# Designing a minibinder against a glycine cleavage system repressor

The binder covers a surface near the C-terminus of the glycine cleavage system transcriptional repressor from Saccharospirillaceae, made of a helix, a loop and a short strand. It is a 76-residue minibinder that meets this surface with two helices. All structures and binding outcomes here are computed predictions, with no affinity measurements behind them.

Target sequence: MELILTVMADDRPGIAERLARAVEQHQGNWLESRMATMAGKFAGIVRIELPDSQFDAAHQALTGLAAEGLMVQLERGHQVTSEATEHRLEVVGNDRPGIVREVTNVLANLGVNVIDLQTEIEPASMSGGSLFRAKIEFSLTASQNMTGVISALEALSPDLMVDL

Starting binder: GERERHIRELIQDARKLAGSLVRGVDLFLEELAEVVSNPTEDAPQQIADLFDYLDNLIERHARKFAQIGEALIAAL

A model of the two together, with the target as the first chain:
């Protein structure tokens, strides 16, 4: 069976190794993951596969990692089949309150499925203020196109630029 | 110094902007080629939308190039 786990912990060396060891102890395979540290925390999402007979023991062992400071949740995954194609773009503009909500609202209104969203604030070279930057990975169906997404994003403001 | 670093950053911004423009034009050409090679009943609207995208792409990049130029003049 395929499972999705999430983890939250105070950041320290060896968290990924500890998780991987627990998965392996229940005959599981680590299939894919996205993990990061921010503000002294470690968090992530992992897709694993393990034998059906191992589920109860793995669930107990993984959730029991809370005693070691690793807050783990498990969910059943399901197979996704789609004709959608994956695309990437980057949005850069003047930082302002609500910019993330504005950008994500455009994507939601278009029905675009967001796969990965990374945002950051950086110094602006021309204005002395800050720039908002978003790296967006998303999927489009055959009825959607990149230029439509770009046009909708850039309509948010004149200073907002999209780069491929 | 500080002025020289600022000027180098502005020139680098212009380089990044030029690359962004090229990638945007390439996307326009790719989607246009797809529409004209496999036309559907929506093709006239799709072509109109693509040229609107191109117009906006050019206008936004031109505006940004002008802003960089103004900043360079001020730094001198």
């Amino acid at each position: 069976m395929e499972l999705i786990l999430t983890v939250m912990a105070d950041d320290r060396p060896g968290i990924a190794e500890r998780l991987a060891r627990a998965v392996e102890q229940h005959q599981g395979n680590w299939l894919e993951s996205r993990m990061a540290t921010m503000a002294g925390k470690f968090a992530g999402i992992v897709r694993i596969e393990l034998p059906d007979s191992q589920f109860d023991a793995a669930h107990q062992a993984l959730t029991g990692l809370a005693a070691e400071g690793l807050m783990v949740q498990l969910e059943r995954g399901h197979q996704v089949t789609s004709e959608a194609t994956e695309h990437r773009l980057e949005v850069v503009g003047n930082d302002r309150p609500g910019i993330v909500r504005e950008v994500t609202n455009v994507l939601a209104n278009l029905g675009v499925n967001v796969i990965d969203l990374q945002t950051e604030i950086e110094p602006a070279s021309m204005s002395g203020g800050s720039l908002f930057r978003a790296k967006i990975e998303f999927s489009l169906t055959a009825s959607q196109n990149m230029t439509g997404v770009i046009s909708a994003l850039e309509a948010l403001s004149p200073d907002l630029m999209v780069d491929l | 110094g500080e002025r020289e670093r600022h000027i180098r950053e502005l020139i680098q911004d212009a380089r990044k902007l030029a690359g962004s423009l090229v990638r945007g034009v390439d996307l326009f050409l790719e989607e246009l080629a797809e529409v004209v090679s496999n036309p559907t009943e929506d093709a006239p609207q799709q072509i109109a939308d693509l040229f609107d995208y191109l117009d906006n792409l050019i206008e936004r990049h031109a505006r940004k190039f002008a802003q960089i130029g103004e900043a360079l003049i001020a730094a001198l």

Each mutant is compared with the parent sequence, meaning the best design so far. Residues numbered up to 76 are the binder's, and those above 120 are the target's.

## Mutant 1

Problem: What follows from asparagine in place of Ser20 and lysine in place of Arg60?

Solution: Predicted binding is improved, and this becomes the parent sequence. Ser20 hydrogen-bonds to the target's Asp163, whereas the longer Asn20 bonds to the backbone of Val162 and Leu164. Binder Arg23 also gains a bond to Leu164, though Leu27 loses touch with it. Lys60 gives up arginine's salt bridge to Glu154 but keeps the backbone bonds to Glu154, Ser157, Pro158 and Leu160. Asparagine's amide may suit the exposed strand, but neither mutation is tested alone.

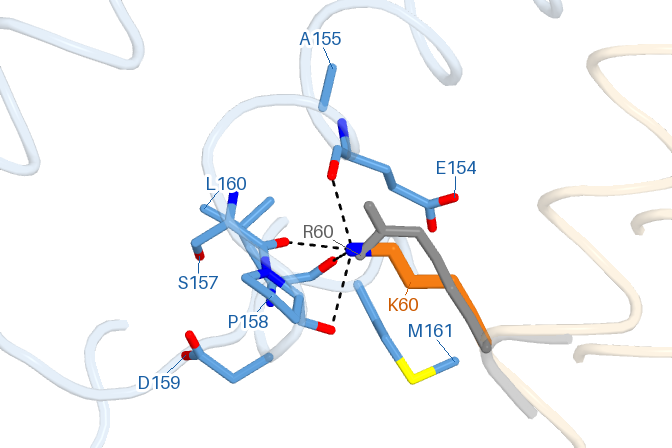
Lysine in place of Arg60 near Glu154 and Ser157 through Met161, with the old side chain gray, the new one orange and target residues blue. In every panel, a dashed line is a polar contact in that particular model; the text goes by what most predictions agree on, which may be fewer bonds.

## Mutant 2

Problem: How does the binder fare with isoleucine in place of Tyr53 and tyrosine in place of His61?

Solution: Predicted binding is greatly reduced. In the parent sequence, Tyr53 lies against the target's Thr147 and Ile150, and His61 against Met161. The mutant has no reliably modelled placement, so its contacts cannot be read. Isoleucine may be too short, or tyrosine too bulky.

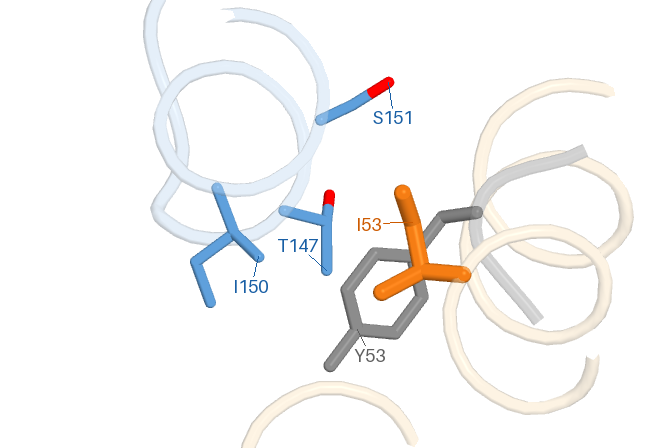
Isoleucine in place of Tyr53, beside the target's Thr147, Ile150 and Ser151.

## Mutant 3

Problem: What happens with methionine in place of both Leu10 and Leu27?

Solution: A large reduction in predicted binding results. Met10 loses leucine's contact with the target's Met126, and binder Glu31 loses its hydrogen bond to Asn145. Met27, however, keeps Met146 and Thr147 and adds Leu164. Methionine's flexibility may carry a cost, but these contacts do not readily explain so large a drop.

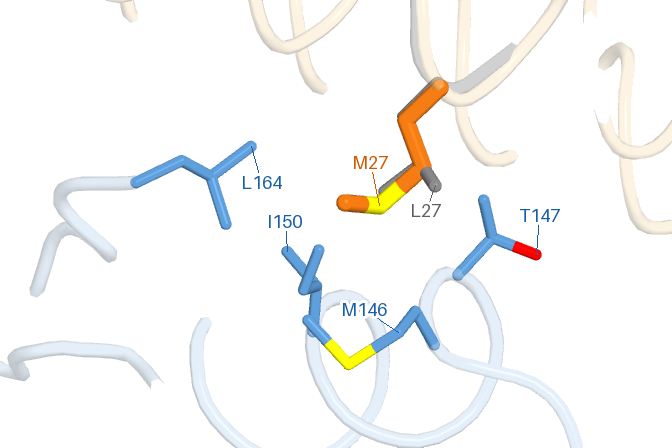
Methionine in place of Leu27, near the target's Met146, Thr147, Ile150 and Leu164.

## Mutant 4

Problem: What is the effect of lysine in place of Gly24 and tyrosine in place of Lys64?

Solution: Predicted binding is improved, and both mutations enter the parent sequence. Gly24 only grazes the target's Leu164. Lys24 forms a salt bridge with Glu154, bonds to the Val162 backbone, and rests against Val162 and Leu164. Tyr64 keeps lysine's contact with Met161, drops Met126 and bonds to the Asp159 backbone. Binder Leu27 shifts from Thr147 to Leu164, while Glu31 and Asn56 lose bonds to Asn145 and Glu154 respectively. Filling the space at 24 plausibly helps, though tyrosine may contribute too.

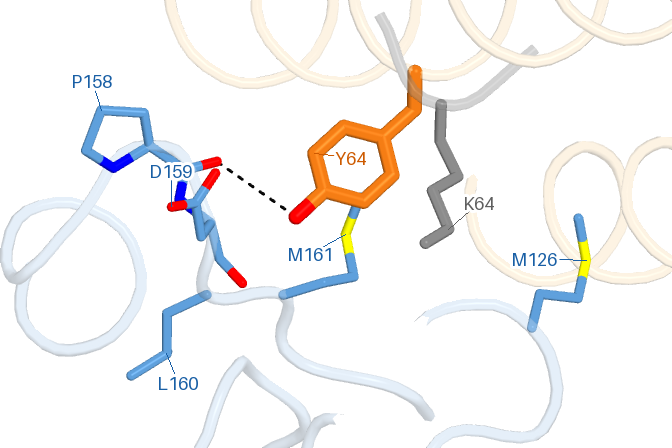
Tyrosine in place of Lys64, near the target's Met126 and Pro158 through Met161.

## Mutant 5

Problem: What comes of tyrosine in place of Glu2 and serine in place of Ala43?

Solution: Predicted binding is essentially unchanged, so the parent sequence stays. Neither position makes a lasting target contact before or after. Binder Lys24 gains contact with Ile150, without evident benefit.

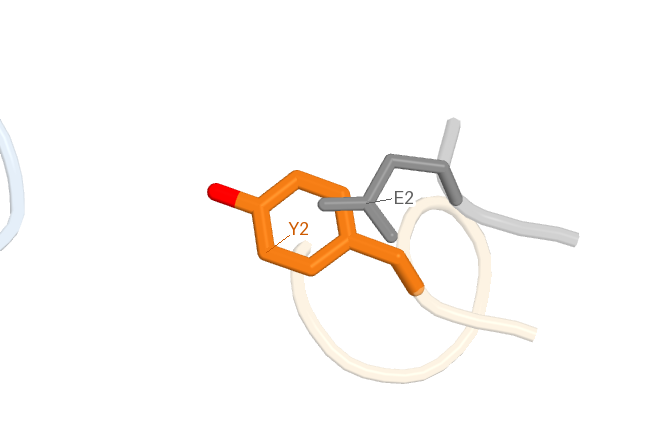
Tyrosine in place of Glu2, with no target residue close enough to draw.

## Mutant 6

Problem: What about tyrosine in place of Glu2 with asparagine in place of Thr40?

Solution: The mutations leave predicted binding about the same. Position 2 in the first helix and position 40 in the binder's loop stay clear of the target with either side chain.

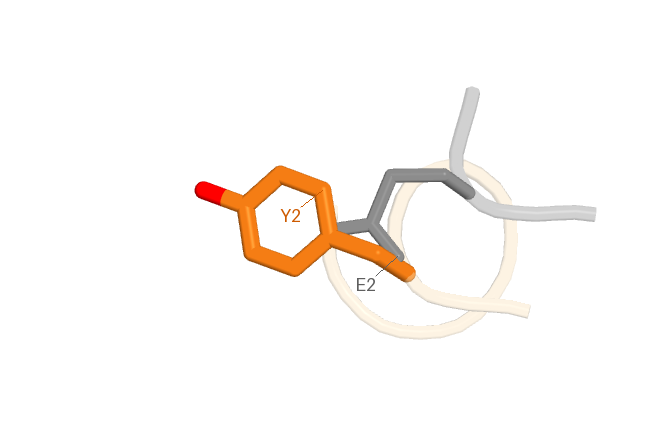
Tyrosine in place of Glu2, with no target residue in drawing range.

## Mutant 7

Problem: How do glycine in place of Leu29 and lysine in place of Gln46 affect the design?

Solution: Predicted binding barely moves. Neither the old nor the new residues engage the target. Glycine generally destabilizes helices, however, so this result need not mean that folding is unaffected.

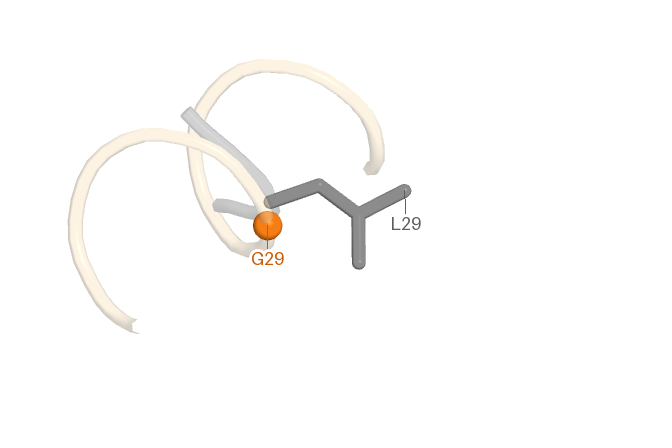
Glycine in place of Leu29, with no target residue near enough to show.

## Mutant 8

Problem: What results from glutamine in place of Leu27 and isoleucine in place of Leu50?

Solution: Predicted binding is sharply reduced. Gln27 keeps the target's Met146 but loses Leu164, and Ile50 lacks leucine's contact with Thr147. Binder Tyr53 slides from Thr147 to Ser151, while Phe28 settles against Thr147. Packing along the target helix appears disturbed, perhaps by isoleucine's branching close to the backbone, though either mutation could be responsible.

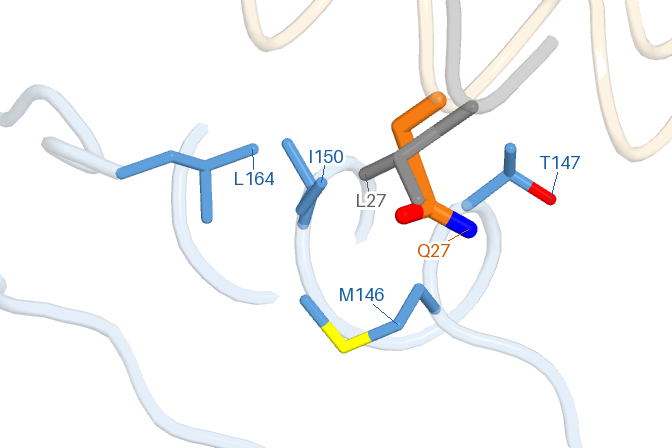
Glutamine in place of Leu27, beside the target's Met146, Thr147, Ile150 and Leu164.

## Mutant 9

Problem: How does the design respond to serine in place of Leu27 and valine in place of His61?

Solution: Here predicted binding is greatly reduced. Leu27 normally touches the target's Met146 and Leu164, and His61 touches Met161. Smaller side chains could leave gaps at both sites, but the modelled complex is too uncertain to show this.

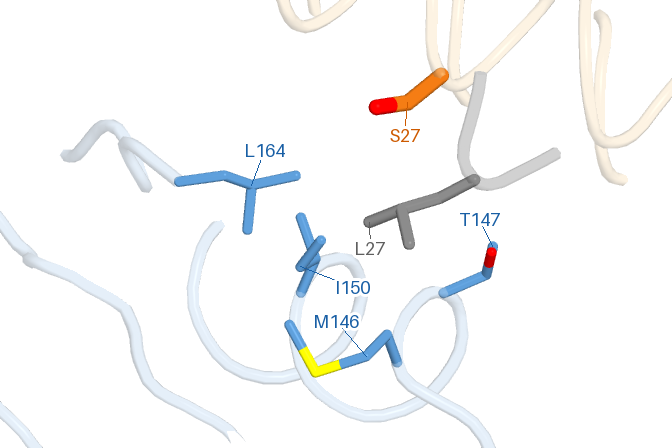
Serine in place of Leu27, near the target's Met146, Thr147, Ile150 and Leu164.

## Mutant 10

Problem: What happens with serine in place of Glu31 and tryptophan in place of Arg63?

Solution: Predicted binding is reduced. Glu31 bonds to the target's Thr147 side chain and the backbone of Met146 and Thr147, whereas Ser31 only brushes Thr147. Trp63 lies against Pro158 and Asp159 but lacks arginine's bond to the Pro158 backbone, which binder Lys60 picks up. A carboxylate suits the free backbone NH groups at the start of a helix, so losing Glu31 is a plausible cause.

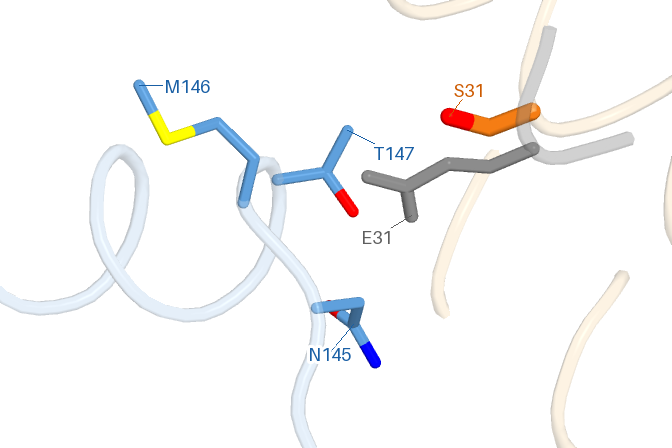
Serine in place of Glu31, facing the target's Asn145, Met146 and Thr147.

## Mutant 11

Problem: What follows from tyrosine in place of Glu2 and aspartate in place of His6?

Solution: No appreciable change in predicted binding follows. Both positions lie near the binder's N-terminus, and neither holds a steady target contact before or after.

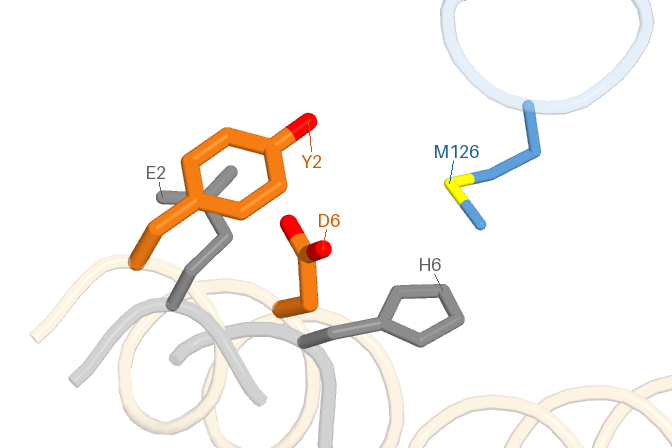
Aspartate in place of His6 and tyrosine in place of Glu2, with the target's Met126.

## Mutant 12

Problem: What is the outcome of aspartate in place of His6 and isoleucine in place of Arg15?

Solution: Predicted binding stays about level. The binder becomes more negative, but both positions remain outside the interface, which probably explains the tolerance.

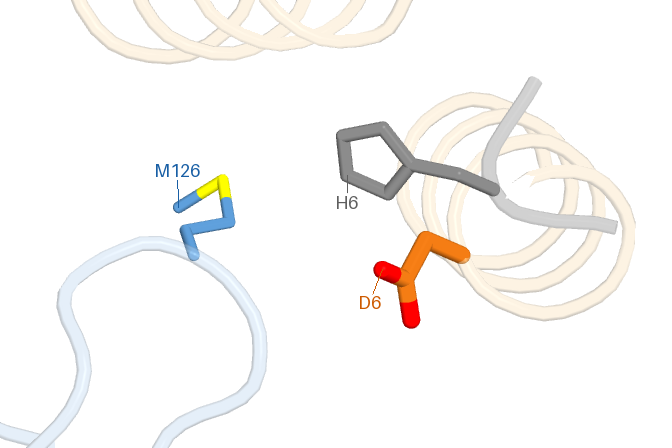
Aspartate in place of His6, shown with the target's Met126.

## Mutant 13

Problem: What comes of tyrosine in place of Glu2 and threonine in place of Val25?

Solution: Predicted binding is effectively unchanged. Neither position engages the target in either design. Although it neighbors Lys24, position 25 points elsewhere, since a helix turns about 100 degrees per residue.

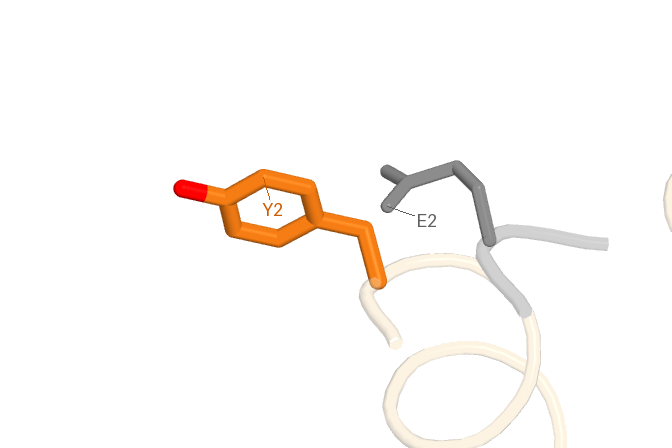
Tyrosine in place of Glu2, with no target residue nearby to draw.

## Mutant 14

Problem: How does the binder fare with arginine in place of Lys24 and glutamine in place of Leu27?

Solution: Predicted binding holds roughly steady, and the parent sequence is kept. Arg24 preserves the salt bridge to the target's Glu154 and the bond to Val162. Gln27 retains Met146 and Leu164 and adds a hydrogen bond to Thr147. Binder Leu50 loses Thr147, and Lys60 loses its bonds to Glu154 and Ser157. Glutamine is thus tolerated in this setting, which casts suspicion on Ile50 in mutant 8, unless Arg24 compensates here.

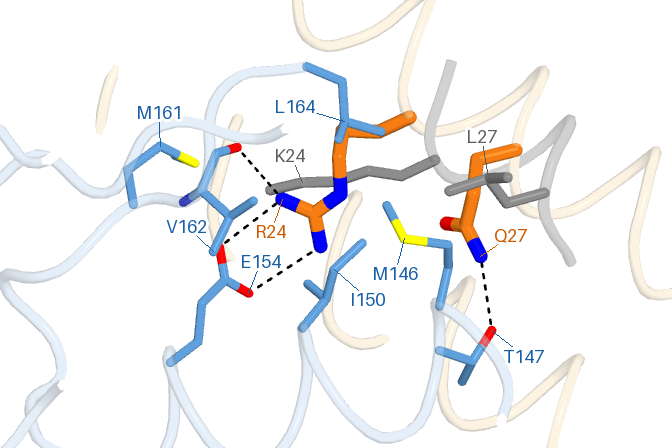
Arginine in place of Lys24 and glutamine in place of Leu27, near the target's Met146, Thr147, Glu154, Val162 and Leu164.

## Mutant 15

Problem: What is the effect of aspartate in place of Glu31 and glutamate in place of Tyr64?

Solution: The pair reduces predicted binding. Asp31 still bonds to the target's Thr147 but, being shorter, misses the backbone of Met146 and Thr147. Glu64 keeps Met161, loses the bond to Asp159 and brings negative charge toward that acidic residue. Either change could outweigh the new contacts of binder Leu17 with Met161 and Lys60 with Pro158.

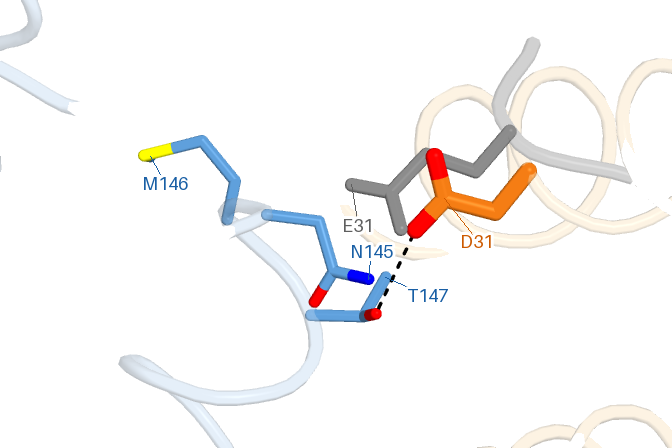
Aspartate in place of Glu31, facing the target's Asn145, Met146 and Thr147.

## Mutant 16

Problem: What results from serine in place of Lys24 and arginine in place of Lys60?

Solution: Predicted binding is reduced by a wide margin. Ser24 loses the target's Glu154 and Val162 and only skims Leu164. Arg60 forms its own salt bridge with Glu154 and adds Pro158, but leaves Met161. Binder Tyr64 loses its bond to Asp159, while Glu31 and Asn56 regain bonds to Asn145 and Glu154. Both mutations undo parts of earlier improvements, suggesting that a salt bridge from 60 cannot replace a long, basic side chain at 24.

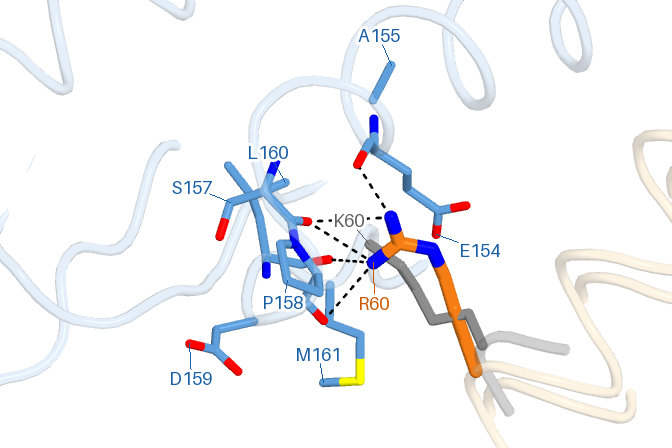
Arginine in place of Lys60, near the target's Glu154 and Ser157 through Met161.

## Mutant 17

Problem: What happens with histidine in place of Phe28 and leucine in place of Glu31?

Solution: Predicted binding is strongly reduced. His28 rests on the target's Thr147, which phenylalanine hardly reaches, and binder Tyr53 trades Ile150 for Ser151. Leu31 also touches Thr147, but its side chain cannot form glutamate's hydrogen bonds. Their loss fits the other results at 31, although histidine may share the blame.

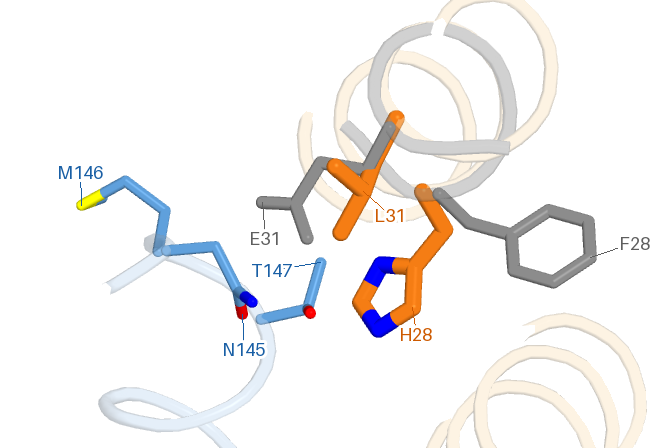
Leucine in place of Glu31 and histidine in place of Phe28, beside the target's Asn145, Met146 and Thr147.

## What this target wants

The best design is mutant 4, carrying Asn20, Lys24, Lys60 and Tyr64. Its predicted binding is greatly improved over the start, and its interface is modelled with confidence.

Final binder: GERERHIRELIQDARKLAGNLVRKVDLFLEELAEVVSNPTEDAPQQIADLFDYLDNLIEKHARYFAQIGEALIAAL

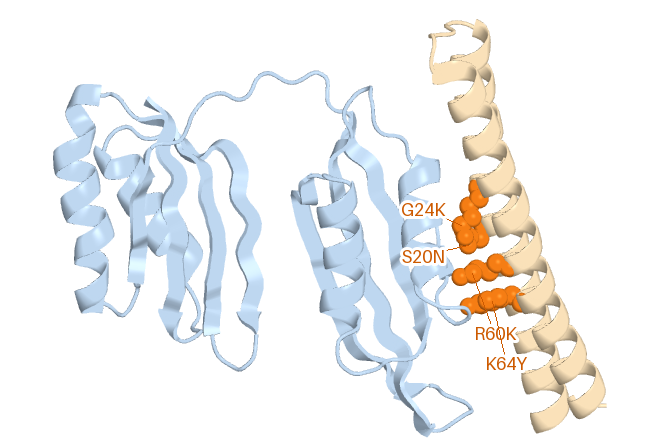
The final complex, with the target pale blue, the binder pale orange and side chains that differ from the start as orange spheres.

The predictions favor hydrogen bonds to the target's exposed backbone. Binder Glu31 caps the helix at Met146 and Thr147, while Asn20, Arg23 and Lys24 engage Val162 and Leu164. Lys60, Arg63 and Tyr64 bond along the stretch from Glu154 to Leu160. Position 24 appears to need a long, positive side chain, lysine or arginine, to reach Glu154.

They also favor close packing between these polar contacts: Leu27 on Met146 and Leu164, Leu50 on Thr147, Tyr53 on Thr147 and Ile150, and His61 and Tyr64 on Met161. Glutamine can serve at 27, at least alongside Arg24. Positions 2, 6, 15, 25, 29, 40, 43 and 46 tolerate the mutations tried.

Because mutations come in pairs, individual blame remains an inference. With that caveat, the predictions argue against shortening or removing the acid at 31, serine at 24 or 27, isoleucine at 50 or 53, and replacing His61.